# Interface mutations in a nanobody designed against a bacterial DUF6980 protein

The starting design was a 123-residue nanobody modelled against a bacterial DUF6980 domain-containing protein, which it met with all three CDRs and part of its framework. All effects on binding described here came from structure prediction, as did the structures themselves, and none was measured experimentally.

Target sequence: MHCCDAMDRHANVTCEDHEDPFDCPDALVQFSARFQEYGLIIHDGGRSSSIIDFCPWCGRRLPESQRDRWFDELERRGIDPWEDELPPEFEDDRWLKSDSAEPH

Starting nanobody: EVQLVESGGGLVQPGGSLRLSCAASGFTFSDYWMYWVRQAPGKGLEWVSEISENGDYTKYADSVEGRFTISRDNAKNTLYLQMNSLRPEDTAVYYCAKDRYAGFSDKGGTGSRGQGTLVTVSS

Residues are numbered sequentially along each chain, not by an antibody scheme. In the starting model, binder Tyr35, Val37, Ala97 and Arg113 gathered around target Trp82, while binder Trp33, Tyr35 and Asp99 engaged helical target Arg67. CDR2 lay along target Ser48, Ser50 and Asp68, and CDR3 reached target Gln30, Arg34, Arg47 and Leu86. Each candidate was made from, and compared with, the best design so far, termed the reference.

## Tyr101→Trp

Our calculations indicated that Tyr101→Trp favored complex formation. In CDR3, the tyrosine had rested against target Arg34 alone, whereas tryptophan also reached Phe35, Trp70 and Leu86. The larger ring probably covered this hydrophobic patch better, outweighing the loss of binder Phe104 contacts with target Glu37 and Ile51. This candidate became the reference.

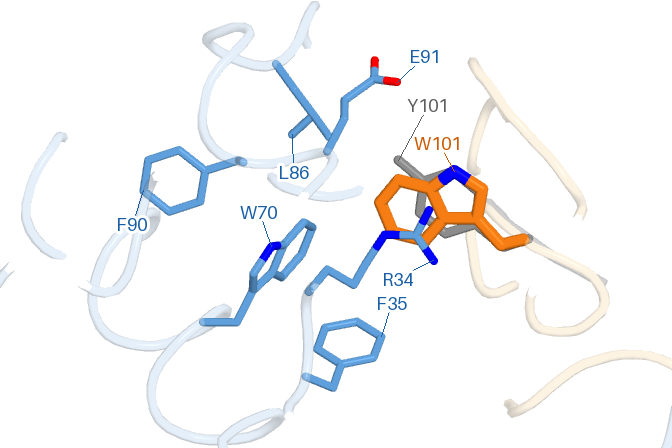
Tyr101→Trp is shown with the old side chain gray, the new one orange, and target residues including Arg34, Phe35, Trp70 and Leu86 blue. These views use one predicted model apiece and draw its polar contacts as dashes; only those that persist from model to model count as bonds in the text.

## Asn54→Leu + Gly103→Ser

The Asn54→Leu + Gly103→Ser variant was predicted to keep about the same affinity. Both original residues had only grazed the target. Leu54 in CDR2 now met target Ser48, and Ser103 in CDR3 met target Phe22, but binder Ala102 lost its backbone hydrogen bond to target Arg47. These changes may have cancelled out, and the reference was retained.

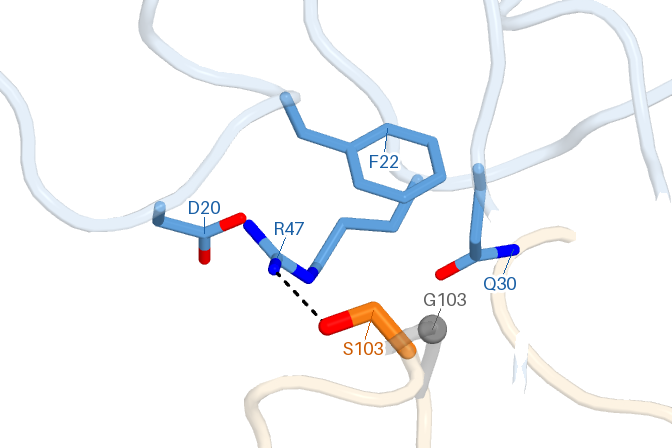
Gly103→Ser is shown with target Asp20, Phe22, Gln30 and Arg47.

## Gly103→Trp

The computed affinity of the Gly103→Trp variant came out behind the reference. Tryptophan lay against target Phe22 and Gln30, which glycine had hardly reached. However, the Ala102 hydrogen bond to target Arg47 disappeared, as did packing of binder Trp101 and Asp56 against target Phe35 and Ser50, respectively. The added bulk seemingly displaced its neighbors, and the mutation was dropped.

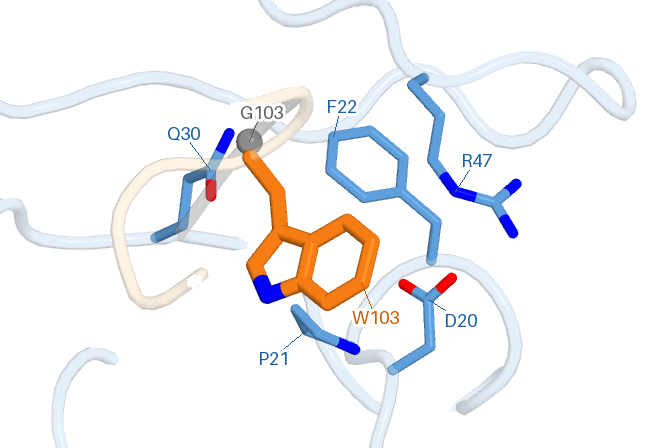
Gly103→Trp is shown with target Pro21, Phe22, Gln30 and Arg47.

## Ser52→Asn + Phe104→Tyr

Modelling indicated that Ser52→Asn + Phe104→Tyr favored binding. In CDR2, Ser52 had lacked a stable contact, whereas the longer asparagine hydrogen-bonded to the backbone of target Ser49, in a strand. Tyr104 in CDR3 preserved the phenylalanine's contacts with target Gln30, Phe31 and Ser32, while target Pro21 passed to binder Ser105. The new hydrogen bond is a plausible cause, although neither mutation was tested alone. Both were carried forward.

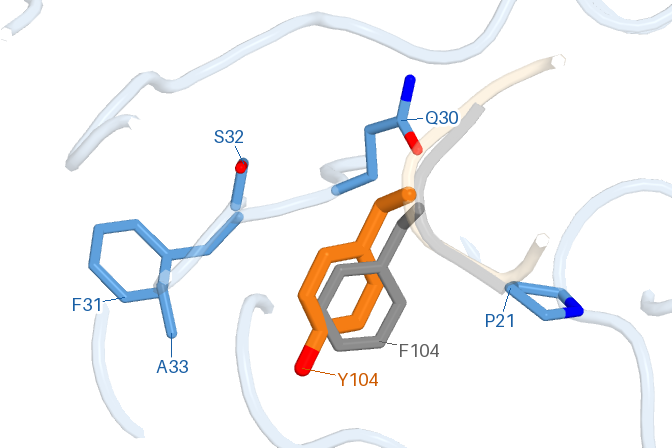
Phe104→Tyr is shown with target Pro21, Gln30, Phe31 and Ser32.

## Ala102→Glu + Asp106→Thr

The Ala102→Glu + Asp106→Thr variant lost predicted affinity. In CDR3, Glu102 formed a salt bridge with target Arg47 in place of alanine's backbone hydrogen bond, and Thr106 gave up aspartate's marginal contacts with target Arg34 and Arg47. Target Arg47 also lost a hydrogen bond to binder Ser105 and lay near the like-charged binder Lys107. The salt bridge apparently could not offset these costs, and neither mutation was kept.

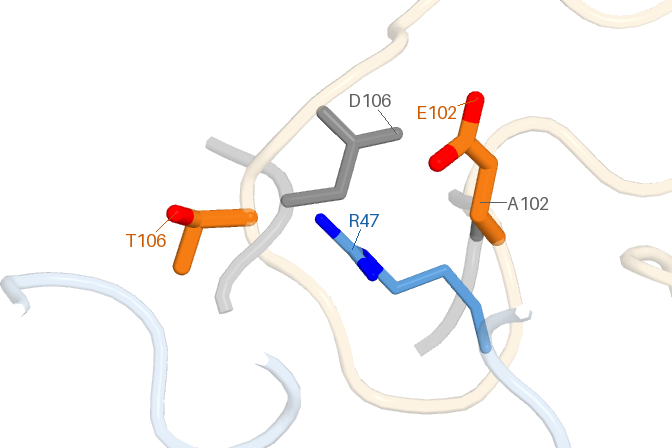
Ala102→Glu + Asp106→Thr is shown with target Arg47.

## Trp101→Glu + Tyr104→Phe

In modelled affinity, Trp101→Glu + Tyr104→Phe fell far behind the reference, which was retained. Glu101 only brushed target Arg34 and left Phe35, Trp70 and Leu86 altogether. Binder Phe104 lacked the backbone hydrogen bond to target Gln30, though it gained packing against Glu37, Tyr38 and Ile51. Since earlier references had carried Phe104, placing a carboxylate at the hydrophobic patch was the likelier cause.

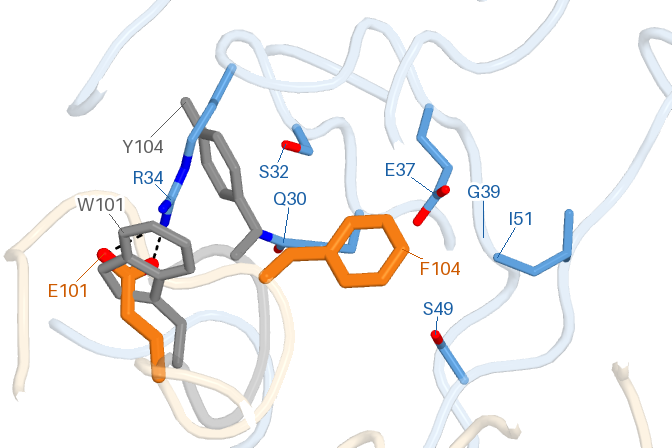
Trp101→Glu + Tyr104→Phe is shown with target Gln30, Ser32, Arg34, Glu37 and Ile51.

## Glu50→Met + Tyr57→Arg

Our calculations indicated that Glu50→Met + Tyr57→Arg, both in CDR2, favored complex formation. Glu50 had sat near the similarly negative target Asp68, whereas neutral methionine settled against Arg67 and Phe71 on that helix. Arg57 kept tyrosine's packing with target Ile51, adding a hydrogen bond to its backbone and a salt bridge to target Asp53. Framework Trp47 also gained a hydrogen bond to target Asp72. Both mutations plausibly suited this acidic surface, and both entered the reference.

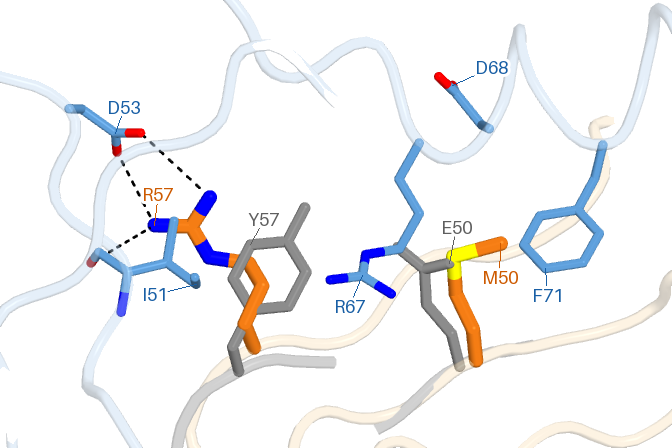
Glu50→Met + Tyr57→Arg is shown with target Ile51, Asp53, Arg67, Asp68 and Phe71.

## Met50→Gly + Gly103→Asp

The Met50→Gly + Gly103→Asp variant was predicted to lose much of its affinity and was discarded. It could not be placed reliably on the target, so its contacts were unknown. Removing the side chain that had met target Arg67 and Phe71, introducing a charge near target Phe22, or both may have been responsible.

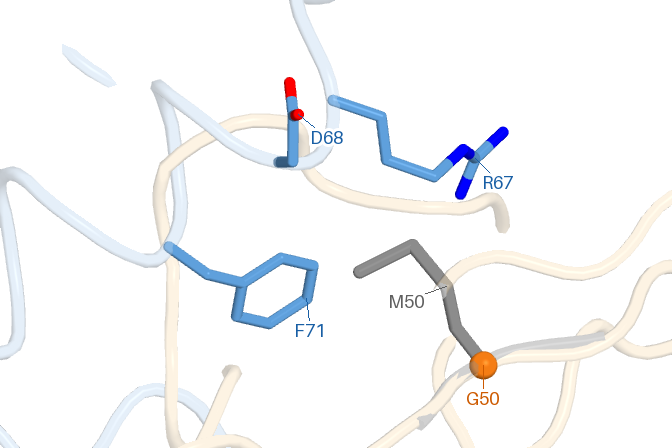
Met50→Gly is overlaid on the earlier design's pose, with target Arg67, Asp68 and Phe71.

## Arg57→Tyr + Ser112→Arg

The computed affinity of Arg57→Tyr + Ser112→Arg came out roughly even with the reference, which stayed in place. Tyr57 still lay against target Ile51 but lacked arginine's hydrogen bond and salt bridge. In CDR3, Arg112 scarcely reached target Trp82, much like serine, while binder Arg113 gained a backbone hydrogen bond to target Glu83. Either such gains compensated, or Met50 had supplied most of the earlier benefit.

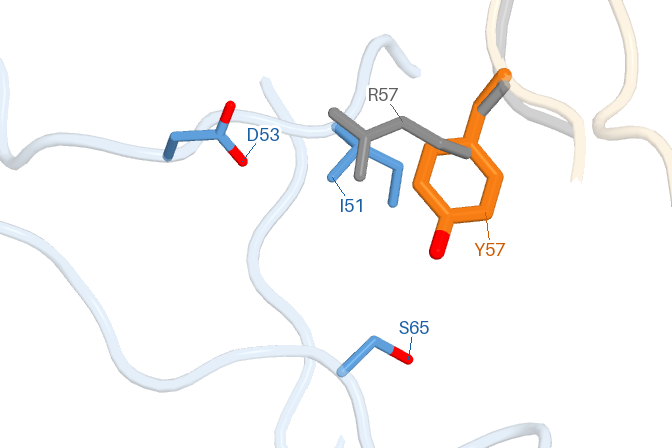
Arg57→Tyr is shown with target Ile51, Asp53 and Ser65.

## Arg100→Phe + Gly103→Trp

Modelling indicated that Arg100→Phe + Gly103→Trp strongly disfavored association, and the pair was dropped. No dependable binding geometry emerged. Phenylalanine could not donate the hydrogen bonds that CDR3 Arg100 had made to the backbone of target Pro81 and Asp84, which probably compounded the penalty seen for Trp103 alone.

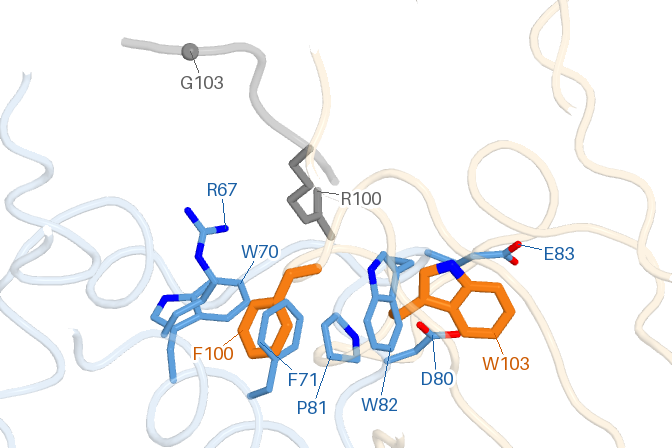
Arg100→Phe + Gly103→Trp is overlaid on the earlier design's pose, with target Arg67, Trp70, Pro81 and Trp82.

## Asp99→Ser + Tyr104→Trp

The Asp99→Ser + Tyr104→Trp variant showed a large loss of predicted affinity and was not kept. Its position on the target was uncertain. Serine removed the CDR3 charge that had paired with target Arg67, and tryptophan may have been too large for tyrosine's place beside target Gln30. The two effects could not be separated.

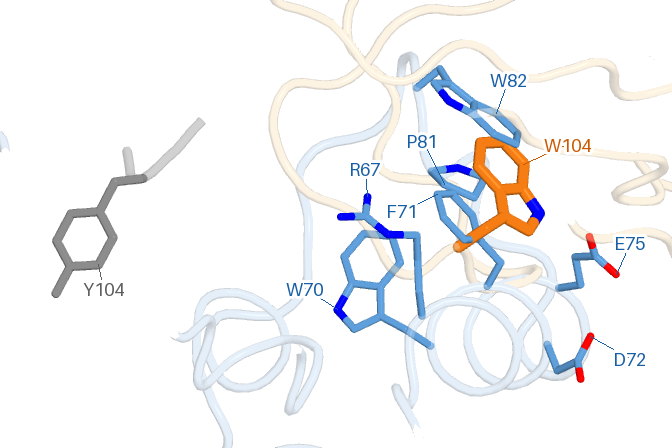
Tyr104→Trp is overlaid on the earlier design's pose, with target Arg67, Trp70, Phe71 and Trp82.

## Gly103→Asn + Ser112→Phe

The expected affinity of Gly103→Asn + Ser112→Phe lay far below that of the reference, which was retained. Of glycine's faint contacts with target Phe22, Gln30 and Arg47, Asn103 kept only the last, and Phe112 lost serine's light touch on target Trp82. These small changes did not explain so large a decline.

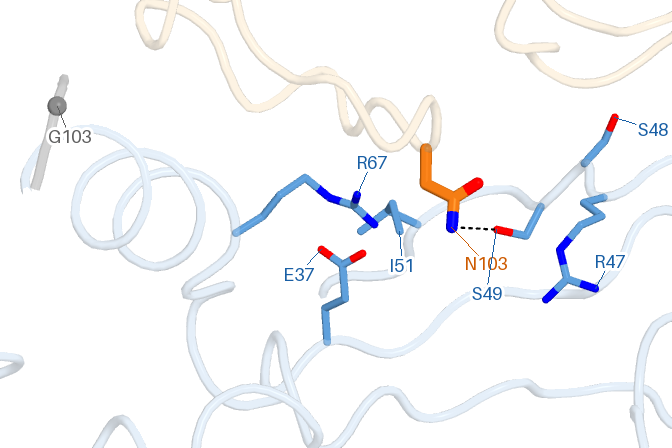
Gly103→Asn is shown with the old binder overlaid on the new pose, beside target Glu37, Arg47, Ser49 and Ile51.

## Asn54→Glu

Our calculations indicated that Asn54→Glu strongly disfavored complex formation, and it was discarded. Asparagine had made only glancing contact with target Ile42, yet the variant had no well-defined placement. As leucine had been tolerated here alongside Ser103, the negative charge was a likelier problem than size, perhaps because it fell between binder Glu53 and Asp56.

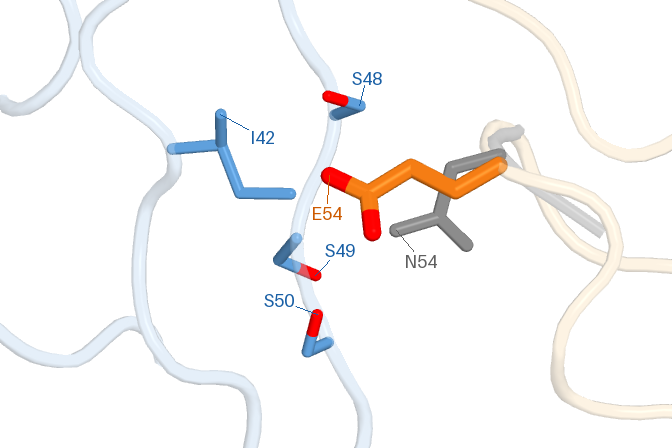
Asn54→Glu is overlaid on the earlier design's pose, with target Ile42, Ser48, Ser49 and Ser50.

## Arg57→Lys + Gly103→Phe

The Arg57→Lys + Gly103→Phe variant was predicted to lose affinity sharply and was set aside. No trustworthy complex was obtained. Lysine preserved the charge facing target Asp53, though perhaps not arginine's hydrogen bond to target Ile51. Suspicion fell more on Phe103, since binder position 57 had accommodated tyrosine and an aromatic residue at 103 had been unfavorable alone.

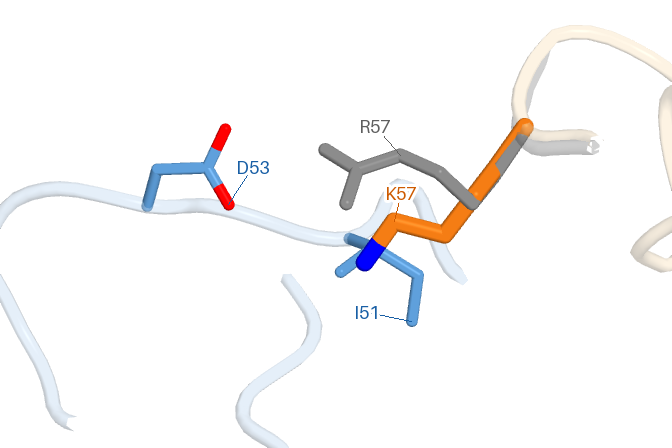
Arg57→Lys is overlaid on the earlier design's pose, with target Ile51 and Asp53.

## Asp31→Gly + Tyr104→Arg

In computed affinity, Asp31→Gly + Tyr104→Arg trailed the reference by a wide margin and was not adopted. Its binding mode was unresolved. Asp31 in CDR1 had rested against target Arg47 and hydrogen-bonded to its backbone, while binder Tyr104 had lain against target Gln30. Losing either side chain could have weakened the modelled interface.

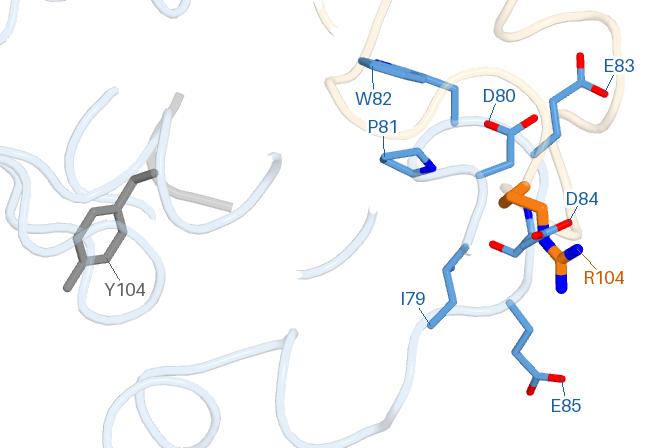
Tyr104→Arg is overlaid on the earlier design's pose, with target Asp80, Trp82, Glu83 and Asp84.

## Lys59→Tyr + Arg100→Leu

Modelling indicated that Lys59→Tyr + Arg100→Leu disfavored binding. Tyr59 in CDR2 forfeited lysine's salt bridge to target Asp68. Binder Leu100 exchanged arginine's hydrogen bonds to target Pro81 and Asp84 for packing against Trp70, Pro81 and Trp82. Binder Asn52 and Arg57 also lost their hydrogen bonds to the target backbone. The added packing apparently did not repay these polar losses, and the reference stood.

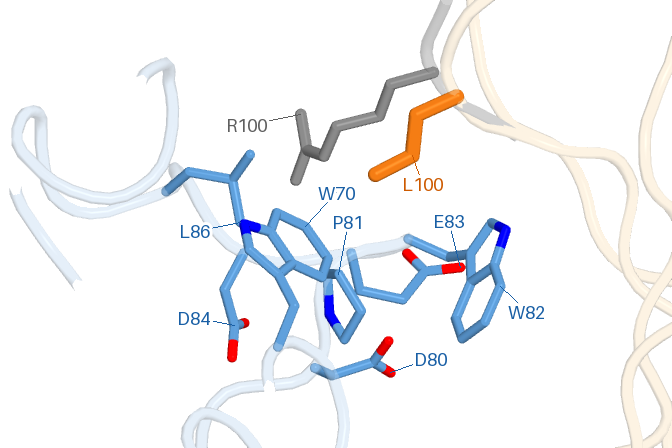
Arg100→Leu is shown with target Trp70, Pro81, Trp82 and Asp84.

## Final design and the target's preferences

The best design carried Glu50→Met + Ser52→Asn + Tyr57→Arg + Tyr101→Trp + Phe104→Tyr. It was predicted to bind far better than the starting nanobody, with a confidently modelled interface.

Final nanobody: EVQLVESGGGLVQPGGSLRLSCAASGFTFSDYWMYWVRQAPGKGLEWVSMINENGDRTKYADSVEGRFTISRDNAKNTLYLQMNSLRPEDTAVYYCAKDRWAGYSDKGGTGSRGQGTLVTVSS

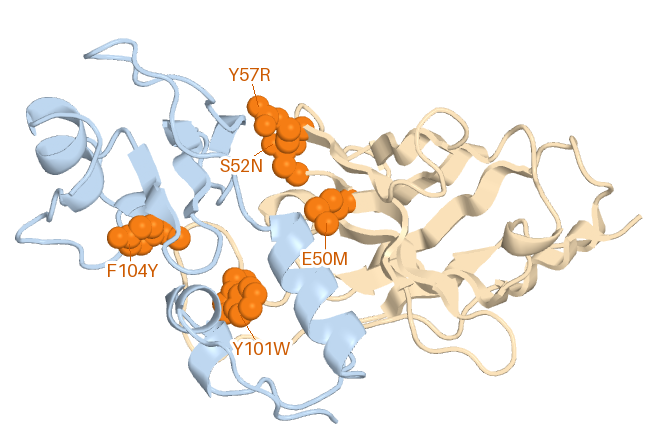
The final complex is shown with the target pale blue, the binder pale orange, and side chains that differ from the start as orange spheres.

The predictions favored a large aromatic residue at binder position 101, covering target Arg34, Phe35, Trp70 and Leu86; this was the only gain traced to a single mutation. Paired mutations supported a neutral, hydrophobic side chain at binder position 50, an amide at 52 to reach the target strand, and tyrosine or phenylalanine at 104. Binder Arg57 complemented target Asp53, although tyrosine appeared workable.

The favored designs also kept binder Asp31 against target Arg47, binder Asp99 and Lys59 paired with target Arg67 and Asp68, and binder Arg100 bonded to the loop bearing target Trp82, around which binder Tyr35, Val37 and Ala97 packed. The predictions argued against anything larger than serine at binder position 103, against glutamate at 54 and probably at 101 and 102, and against trading the charged anchors for hydrophobic contact.